Ribonuclease VapC and a Helical Minibinder: A Study in Molecular Recognition

The most distinctive feature of this site is a single glutamate. It stands on a helix of the target, Ribonuclease VapC from a Deltaproteobacteria bacterium, at the edge of a greasy pocket, and the first helix of a small binder begins directly against it. VapC proteins are the toxin halves of bacterial toxin-antitoxin pairs.

Target sequence: MTFDTIEDGATVFIDANVFIYHFTGTSSECTQLLAHCESGRLHGVTSALVLAEVCHRLMTIEAVERKLVPARNVVRKLTRRPDLIRQLSTYETAIESIPAMGIEVSGLSWEIVMNGLRLQRRYGLLTNDSLIIAAMLHSGIRLLATADRRLAAIDEIETLMPNHIR

Starting binder sequence: NPPDFPAFLRGVLNMMVRRIILEHRRRYGDRPVTRAEAEAELRRRLREKEVPAPPELIDYVLANHF

Predicted structure:
Amino acid sequence: MTFDTIEDGATVFIDANVFIYHFTGTSSECTQLLAHCESGRLHGVTSALVLAEVCHRLMTIEAVERKLVPARNVVRKLTRRPDLIRQLSTYETAIESIPAMGIEVSGLSWEIVMNGLRLQRRYGLLTNDSLIIAAMLHSGIRLLATADRRLAAIDEIETLMPNHIR
Amino acid sequence: NPPDFPAFLRGVLNMMVRRIILEHRRRYGDRPVTRAEAEAELRRRLREKEVPAPPELIDYVLANHF
């Protein structure tokens, strides 16, 4: 299914790549979905885990884009250079803009972690993917907005994907 | 040809301009923000947040909205 099939008033869980594609200008559909959450046309929900992933990935994108480190082994190089991490600011500005979108942020609990382990076994999911699905199911949310095709095989949820990535 | 600007920085500036326009509409209703007003507010926010943006990128982004 695509984002344009979402009925007004629906509750949608927002995956990390939706935020990232919005901020990097990669998908106008992701930008429009987030605008619908901000306007109240949709009820957007995400997880603190998703936001941590967005923060980390945008931080590394900024470091490479500004040529502070090369694209190879970005995390290792930044770990050795806290002075470079302190120079980053664009990712912080992007993250600080998310609260205004009116997206509800759920925390993680031990119950969600344990349920995530069962999903890993059942579907062969990597840990972060399993925690996202576990957080959704804990909140009774069945709609996931993501560009990740790997999550489409999960029976308990319905995945919604952007048509166009630039 | 538009310059080859960094995609992430450009995306954040576009987001900031959209935010400025939206906030102005909410505050003043039908009176649209002018390009000059939007530029002044964008530059103020970039300084406050310490986001290094070349002047040519600022002009490019504003042109997309005005």

That glutamate is Glu65 of the target. In the starting design it receives backbone hydrogen bonds from binder residues Ala7, Phe8 and Leu9, while the ring of Phe8 fills the pocket formed by target residues Phe23, Leu58, Ile61, Thr90, Tyr91 and Ala94. Further along the same binder helix, Arg19 and Arg26 form salt bridges with target Glu38. On the second helix, binder Lys49 pairs with target Glu96. The structures and the verdicts here all come from computation, and no experiment stands behind them. Each round makes replacements in the current lead and compares the result with it.

The first round combines Phe8Tyr/Lys49Leu. Phe8 is the pocket residue; Lys49 lies against target Thr93 and forms the salt bridge with Glu96. The interface is likely far worse than that of the current lead, which stays. The model no longer settles on a placement for the binder, so no new contacts can be read. A plausible reason is that tyrosine brings a polar hydroxyl into an apolar pocket.

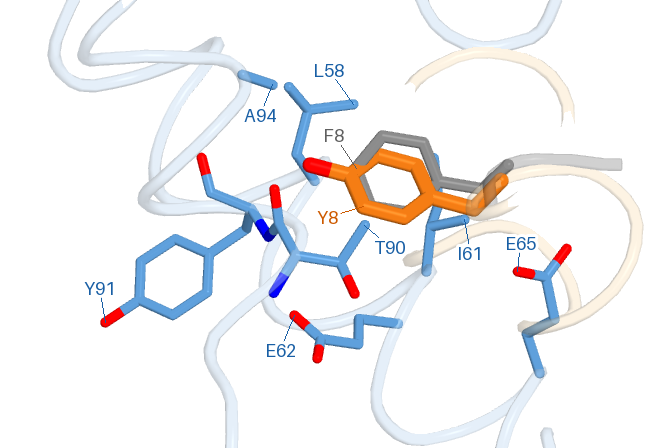
Phe8Tyr laid onto the earlier design's pose, with the old side chain gray, the new one orange, and target residues including Leu58, Ile61 and Tyr91 blue. Each close-up shows one of several predicted models, with close polar atoms joined by dashes; the text counts only contacts that most of the models share.

The next round combines Gly11Gln/Lys49Arg. Gly11, on the first helix, makes only slight contact with target Phe23; Lys49 has the role just described. The model says this pair strengthens the interface, and both replacements carry forward into a new current lead. Gln11 now hydrogen-bonds to the backbone of target His22 and lies against Phe23, Thr24 and Gly25. Arg49 keeps the contacts lysine had, and binder Pro52 gains one with target Arg66. The longer side chain at 11 probably helps, though the two changes are not separated.

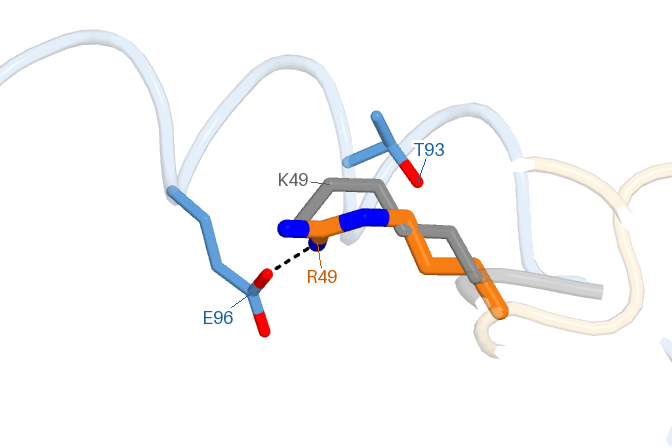
Lys49Arg beside target residues Thr93 and Glu96.

Ala7Pro/Phe8Leu comes next, at the start of the first helix. Ala7 offers a backbone hydrogen bond to target Glu65, and Phe8 fills the pocket. This variant is expected to bind no differently, and the current lead stays. Pro7 rests on target Thr24 and Glu65. Leu8 keeps its backbone bond to Glu65 and touches Phe23, Ile61, Glu62 and Thr90, but not Leu58, Tyr91 or Ala94. Leucine is smaller than phenylalanine but still apolar, which may be why the pocket tolerates it.

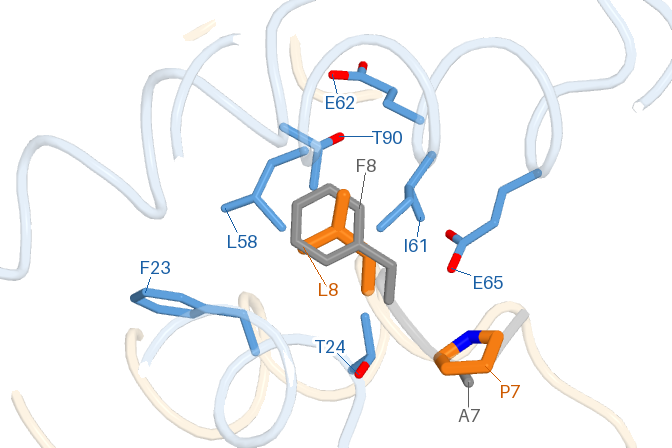
Phe8Leu and Ala7Pro near target residues Phe23, Ile61, Glu65 and Thr90.

The following round is Phe8Tyr/Arg31Asp/Arg49Lys. Phe8 sits in the pocket, Arg31 lies in a loop without steady target contact, and Arg49 pairs with target Glu96. The combination is predicted to destabilize the complex severely, so the current lead stays. Again the model finds no placement it trusts. The tyrosine hydroxyl in an apolar pocket is once more a reasonable suspect, but not an isolated one.

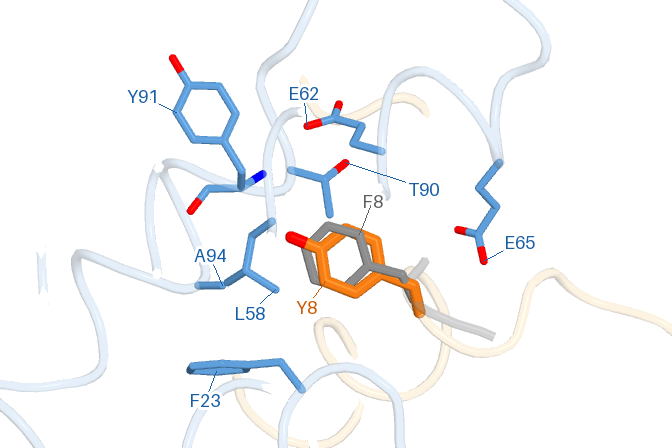
Phe8Tyr among target residues Phe23, Leu58, Tyr91 and Ala94.

Leu9His/Arg49Lys/Pro52Ala follows. Leu9 gives a backbone hydrogen bond to target Glu65, Arg49 pairs with Glu96, and Pro52, in a loop, lies on target Arg66. The interface is likely worse than the current lead's, which stays. His9 keeps the backbone bond, and its side chain adds hydrogen bonds to Glu65 and Thr90; Lys49 keeps arginine's contacts. Ala52 loses Arg66, perhaps because it is too small to reach.

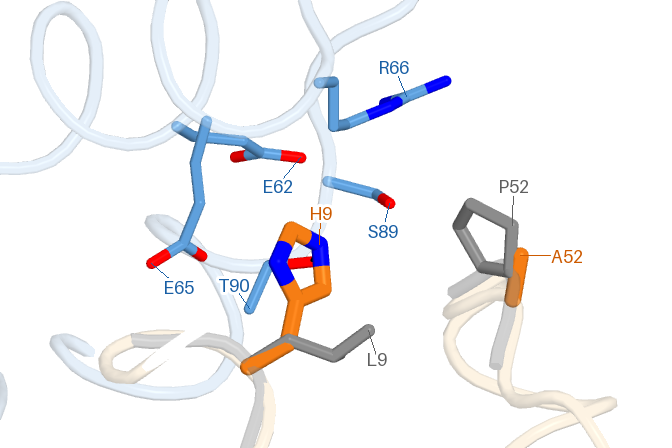
Leu9His and Pro52Ala near target residues Glu65, Arg66 and Thr90.

Next is Gln11His/Val51Leu/Pro52Glu. Gln11 hydrogen-bonds to the backbone of target His22, Val51 touches Ser89 from its loop, and Pro52 lies on Arg66. The model says the set weakens the interface, and the current lead stays. His11 touches Thr24 and Gly25 but loses the hydrogen bond. Leu51 reaches Thr90 and Thr93 as well as Ser89, while neighboring Glu50 loses its backbone bond to Ser89. Glu52 makes no steady contact, despite a charge opposite to that of Arg66. The lost hydrogen bonds may outweigh the extra apolar contact.

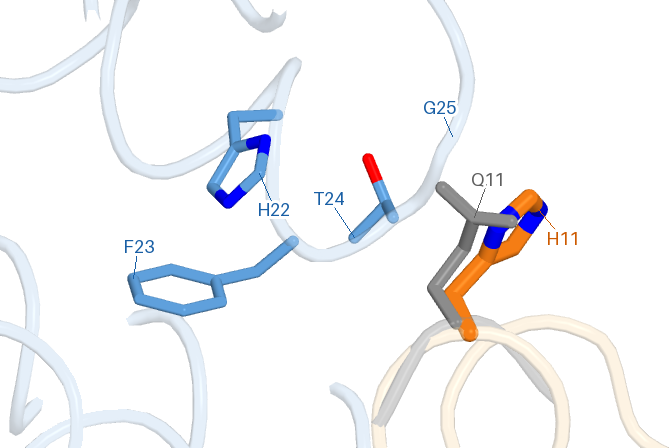
Gln11His beside target residues His22, Phe23, Thr24 and Gly25.

Ala7Pro/Met15Phe/Val51Ile is tried next. Ala7 has its backbone bond to target Glu65, Met15 on the first helix touches Ser97, and Val51 touches Ser89. This variant is predicted to bind better, and all three replacements enter the new current lead. Pro7 has only slight contacts, Phe15 still touches Ser97, and Ile51 adds Thr90 to Ser89. Binder Val12 gains Ala94, and Arg49 now hydrogen-bonds to Thr93. The added apolar bulk at 51 may contribute, but no single change can claim the gain.

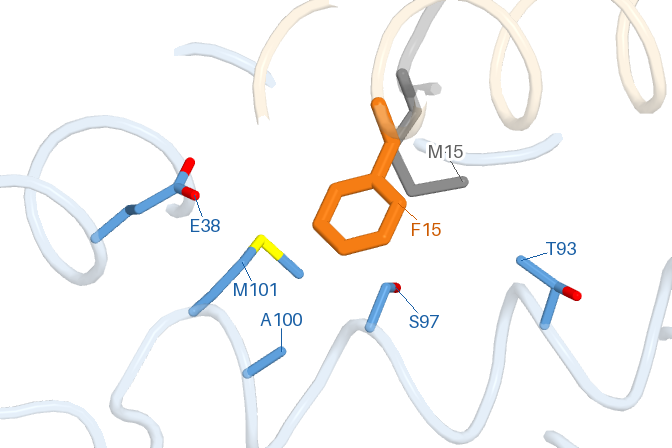
Met15Phe near target residues Thr93, Ser97, Ala100 and Met101.

The round after that is Phe8Thr/Met16Gln/Arg18Lys. Phe8 fills the pocket, Met16 touches target Thr93, and Arg18 forms a salt bridge with Glu38. The expected effect is a badly destabilized complex, and the current lead stays. Gln16 and Lys18 keep those contacts. Thr8 hydrogen-bonds to Glu65 and Phe23 but gives up the apolar contacts of phenylalanine. A small, polar side chain probably leaves the pocket poorly filled.

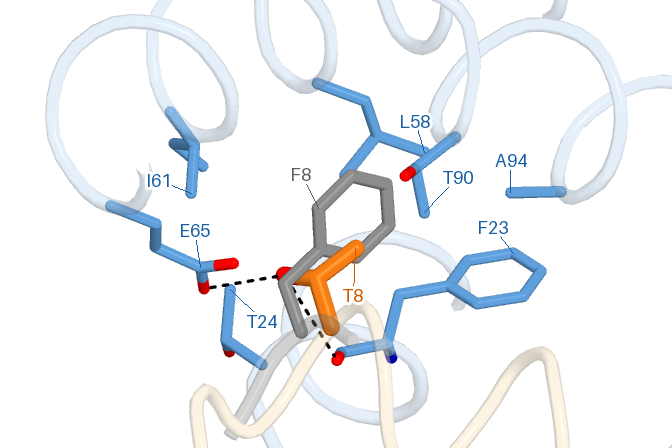
Phe8Thr near target residues Leu58, Ile61, Glu65 and Ala94.

Gln11His/Ile51Gln returns to two earlier positions. Gln11 bonds to the backbone of target His22, and Ile51 touches Ser89 and Thr90. The interface is likely far worse than the current lead's, which stays. His11 bonds instead to the backbone of Thr24, and Gln51 forms hydrogen bonds with Ser89, Thr90 and Thr93. Elsewhere, Arg18 loses its salt bridge with Glu38. The new hydrogen bonds do not explain the result; the lost charge pair may be part of it.

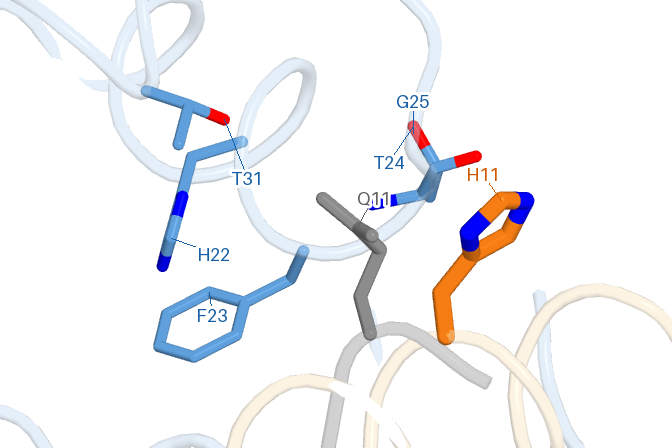
Gln11His among target residues His22, Phe23, Thr24 and Thr31.

Leu9Phe/Arg18Leu/Arg49His changes three contact positions. Leu9 makes its backbone bond to target Glu65, Arg18 pairs with Glu38, and Arg49 pairs with Glu96 while hydrogen-bonding to Thr93. The model says this greatly weakens the interface, and the current lead stays. No dependable placement emerges. Removing the positive charge that faces Glu38 is one likely cost.

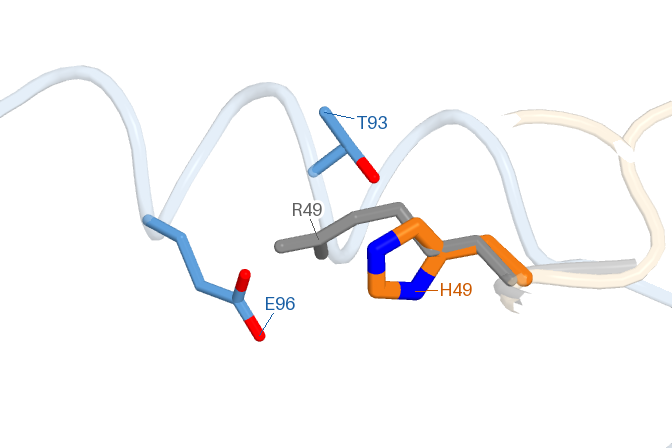
Arg49His laid onto the earlier design's pose, beside target residues Thr93 and Glu96.

Next comes Leu9Ala/Val12Leu/Glu50Asp. Leu9 and Glu50 give backbone hydrogen bonds to target Glu65 and Ser89, and Val12 touches Thr90, Thr93 and Ala94. This variant is predicted to bind much worse, so the current lead stays. Yet all three new residues keep those contacts, and only Met16 loses its touch on Thr93. The contacts do not account for so large a drop.

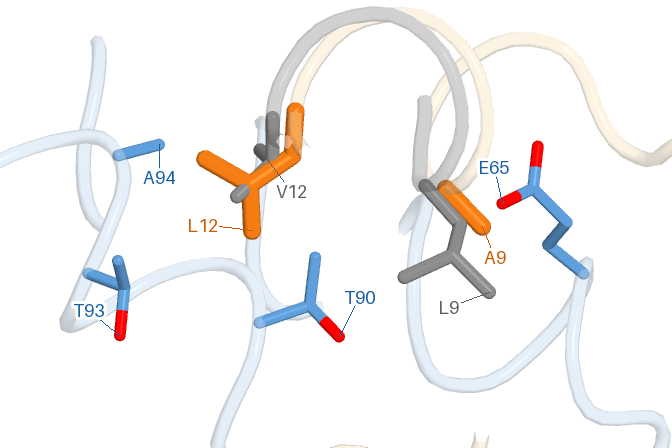
Val12Leu and Leu9Ala near target residues Glu65, Thr90, Thr93 and Ala94.

Pro6Ala/Phe8Tyr/Glu50Gln follows. Pro6, just before the first helix, rests on target Glu65; Phe8 fills the pocket; Glu50 bonds to Ser89 through its backbone. The complex is expected to be strongly destabilized, and the current lead stays. The model again commits to no placement. Tyrosine's hydroxyl fits this outcome as it did the earlier ones, though two other changes accompany it.

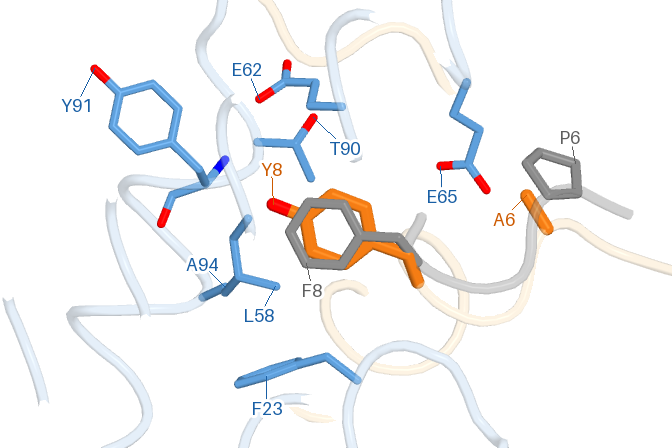
Phe8Tyr and Pro6Ala near target residues Phe23, Leu58, Glu65 and Tyr91.

Arg18Lys/Arg19Asp turns to the far part of the first helix, where both arginines form salt bridges with target Glu38. The interface is likely worse than the current lead's, which stays. Neither Lys18 nor Asp19 keeps a steady target contact. Aspartate probably repels Glu38, since both are negative.

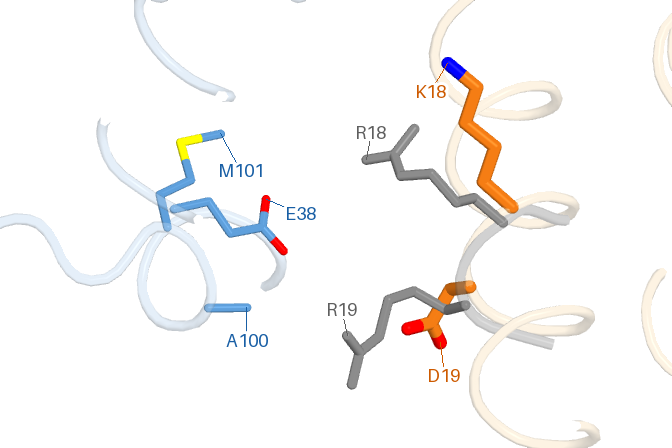
Arg18Lys and Arg19Asp near target residues Glu38, Ala100 and Met101.

The next round is Phe8Leu/Arg19Phe/Leu22Arg. Phe8 fills the pocket, Arg19 pairs with target Glu38, and Leu22, one turn further along, has no steady contact. The model says this set strengthens the interface, and all three replacements join the new current lead. Leu8 touches Phe23, Leu58, Ile61, Glu62 and Thr90. Phe19 touches nothing steadily, but Arg22 forms a salt bridge with Glu38 and hydrogen-bonds to the backbone of Ala100. The new charge pair at 22 is a likely contributor.

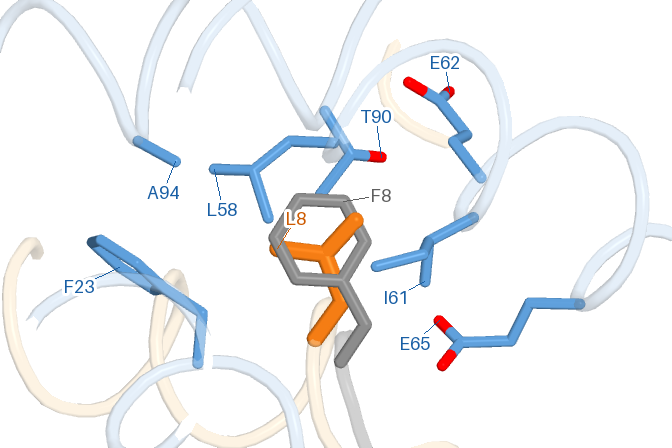
Phe8Leu among target residues Phe23, Leu58, Ile61 and Thr90.

Arg10Lys/Gln11Arg/Tyr28His comes next. Arg10 only grazes target Gly25, Gln11 hydrogen-bonds to His22 and its backbone, and Tyr28 has no steady contact. This variant is predicted to bind worse, and the current lead stays. Arg11 keeps the bond to the His22 backbone and adds one to Thr31, but Leu8 loses Leu58 and its backbone bond with Phe23. The larger, charged side chain at 11 may disturb the neighboring fit.

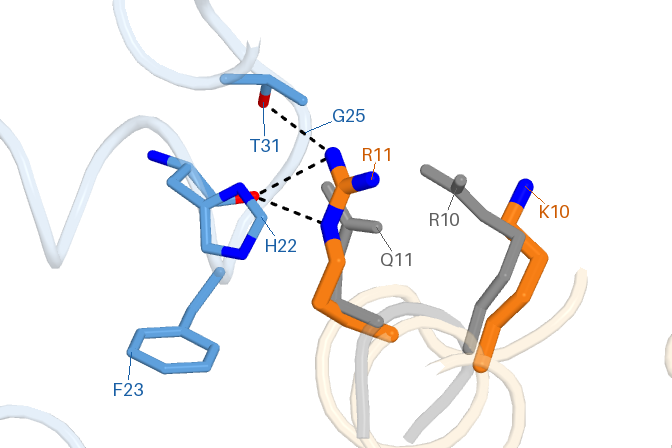
Gln11Arg and Arg10Lys near target residues His22, Phe23, Gly25 and Thr31.

Arg10Lys/Ala36Gly/Ala63Asp largely avoids the interface: Arg10 grazes target Gly25, while Ala36 and Ala63, on the second and third helices, have no steady contact. The expected result is a complex left essentially unchanged, and the current lead stays. None of the new residues holds the target steadily, which fits so small an effect.

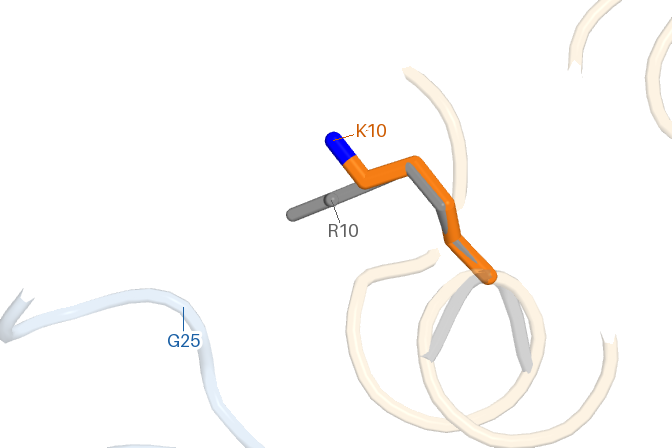
Arg10Lys beside target residue Gly25.

The last round is Met16Val/Arg18Lys/Arg49Gln. Met16 touches target Thr93, Arg18 pairs with Glu38, and Arg49 pairs with Glu96 and hydrogen-bonds to Thr93. The interface is likely worse than the current lead's, which therefore stands. Val16 only brushes Thr93, Lys18 keeps its salt bridge, and Gln49 makes only slight contacts. Gln49 is uncharged, so it cannot replace the salt bridge with Glu96.

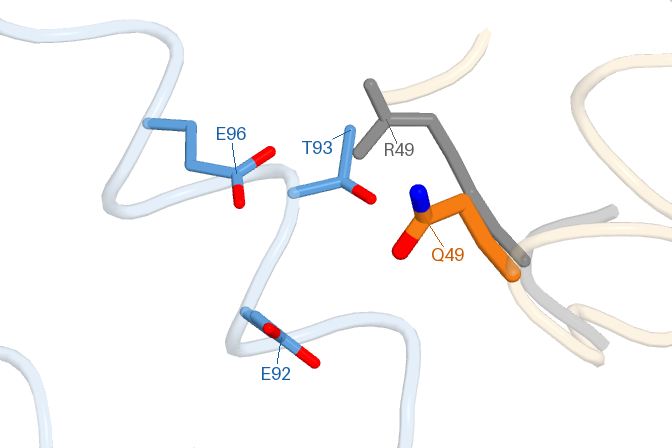
Arg49Gln near target residues Glu92, Thr93 and Glu96.

The overall best is thus the lead formed by Phe8Leu/Arg19Phe/Leu22Arg on top of the earlier gains. Its interface is predicted to be far better than the starting design's.

Final binder sequence: NPPDFPPLLRQVLNFMVRFIIREHRRRYGDRPVTRAEAEAELRRRLREREIPAPPELIDYVLANHF

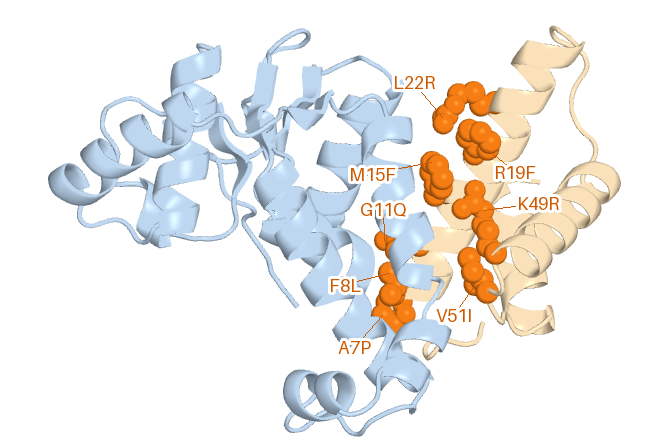
The whole final complex, with the target pale blue, the binder pale orange, and the side chains that differ from the start shown as orange spheres.

What does this target want from a binder? The predictions favor an apolar side chain at position 8, facing Phe23, Leu58, Ile61 and Thr90 of the target. Phenylalanine and leucine both serve; tyrosine and threonine appear only in much poorer variants, always in company. Backbone hydrogen bonds to Glu65 belong beside that pocket, but they do not rescue a poor fit.

Glu38 and Glu96 call for positive charge. Arginines at 18 and 22 answer the first, and arginine at 49 the second. Aspartate at 19 is best avoided, as are uncharged residues at 18 and 49. Lysine can keep both salt bridges, yet no variant that puts it in place of arginine at either position improves on its lead.

At position 11, glutamine suits the His22 edge better than histidine or arginine seem to, and at 51 isoleucine looks preferable to leucine or glutamine. Proline at 52 is worth keeping against Arg66. Leucine at 9 also seems worth keeping, though the contacts do not show why. Most of these replacements came in groups, so the advice on single positions remains provisional.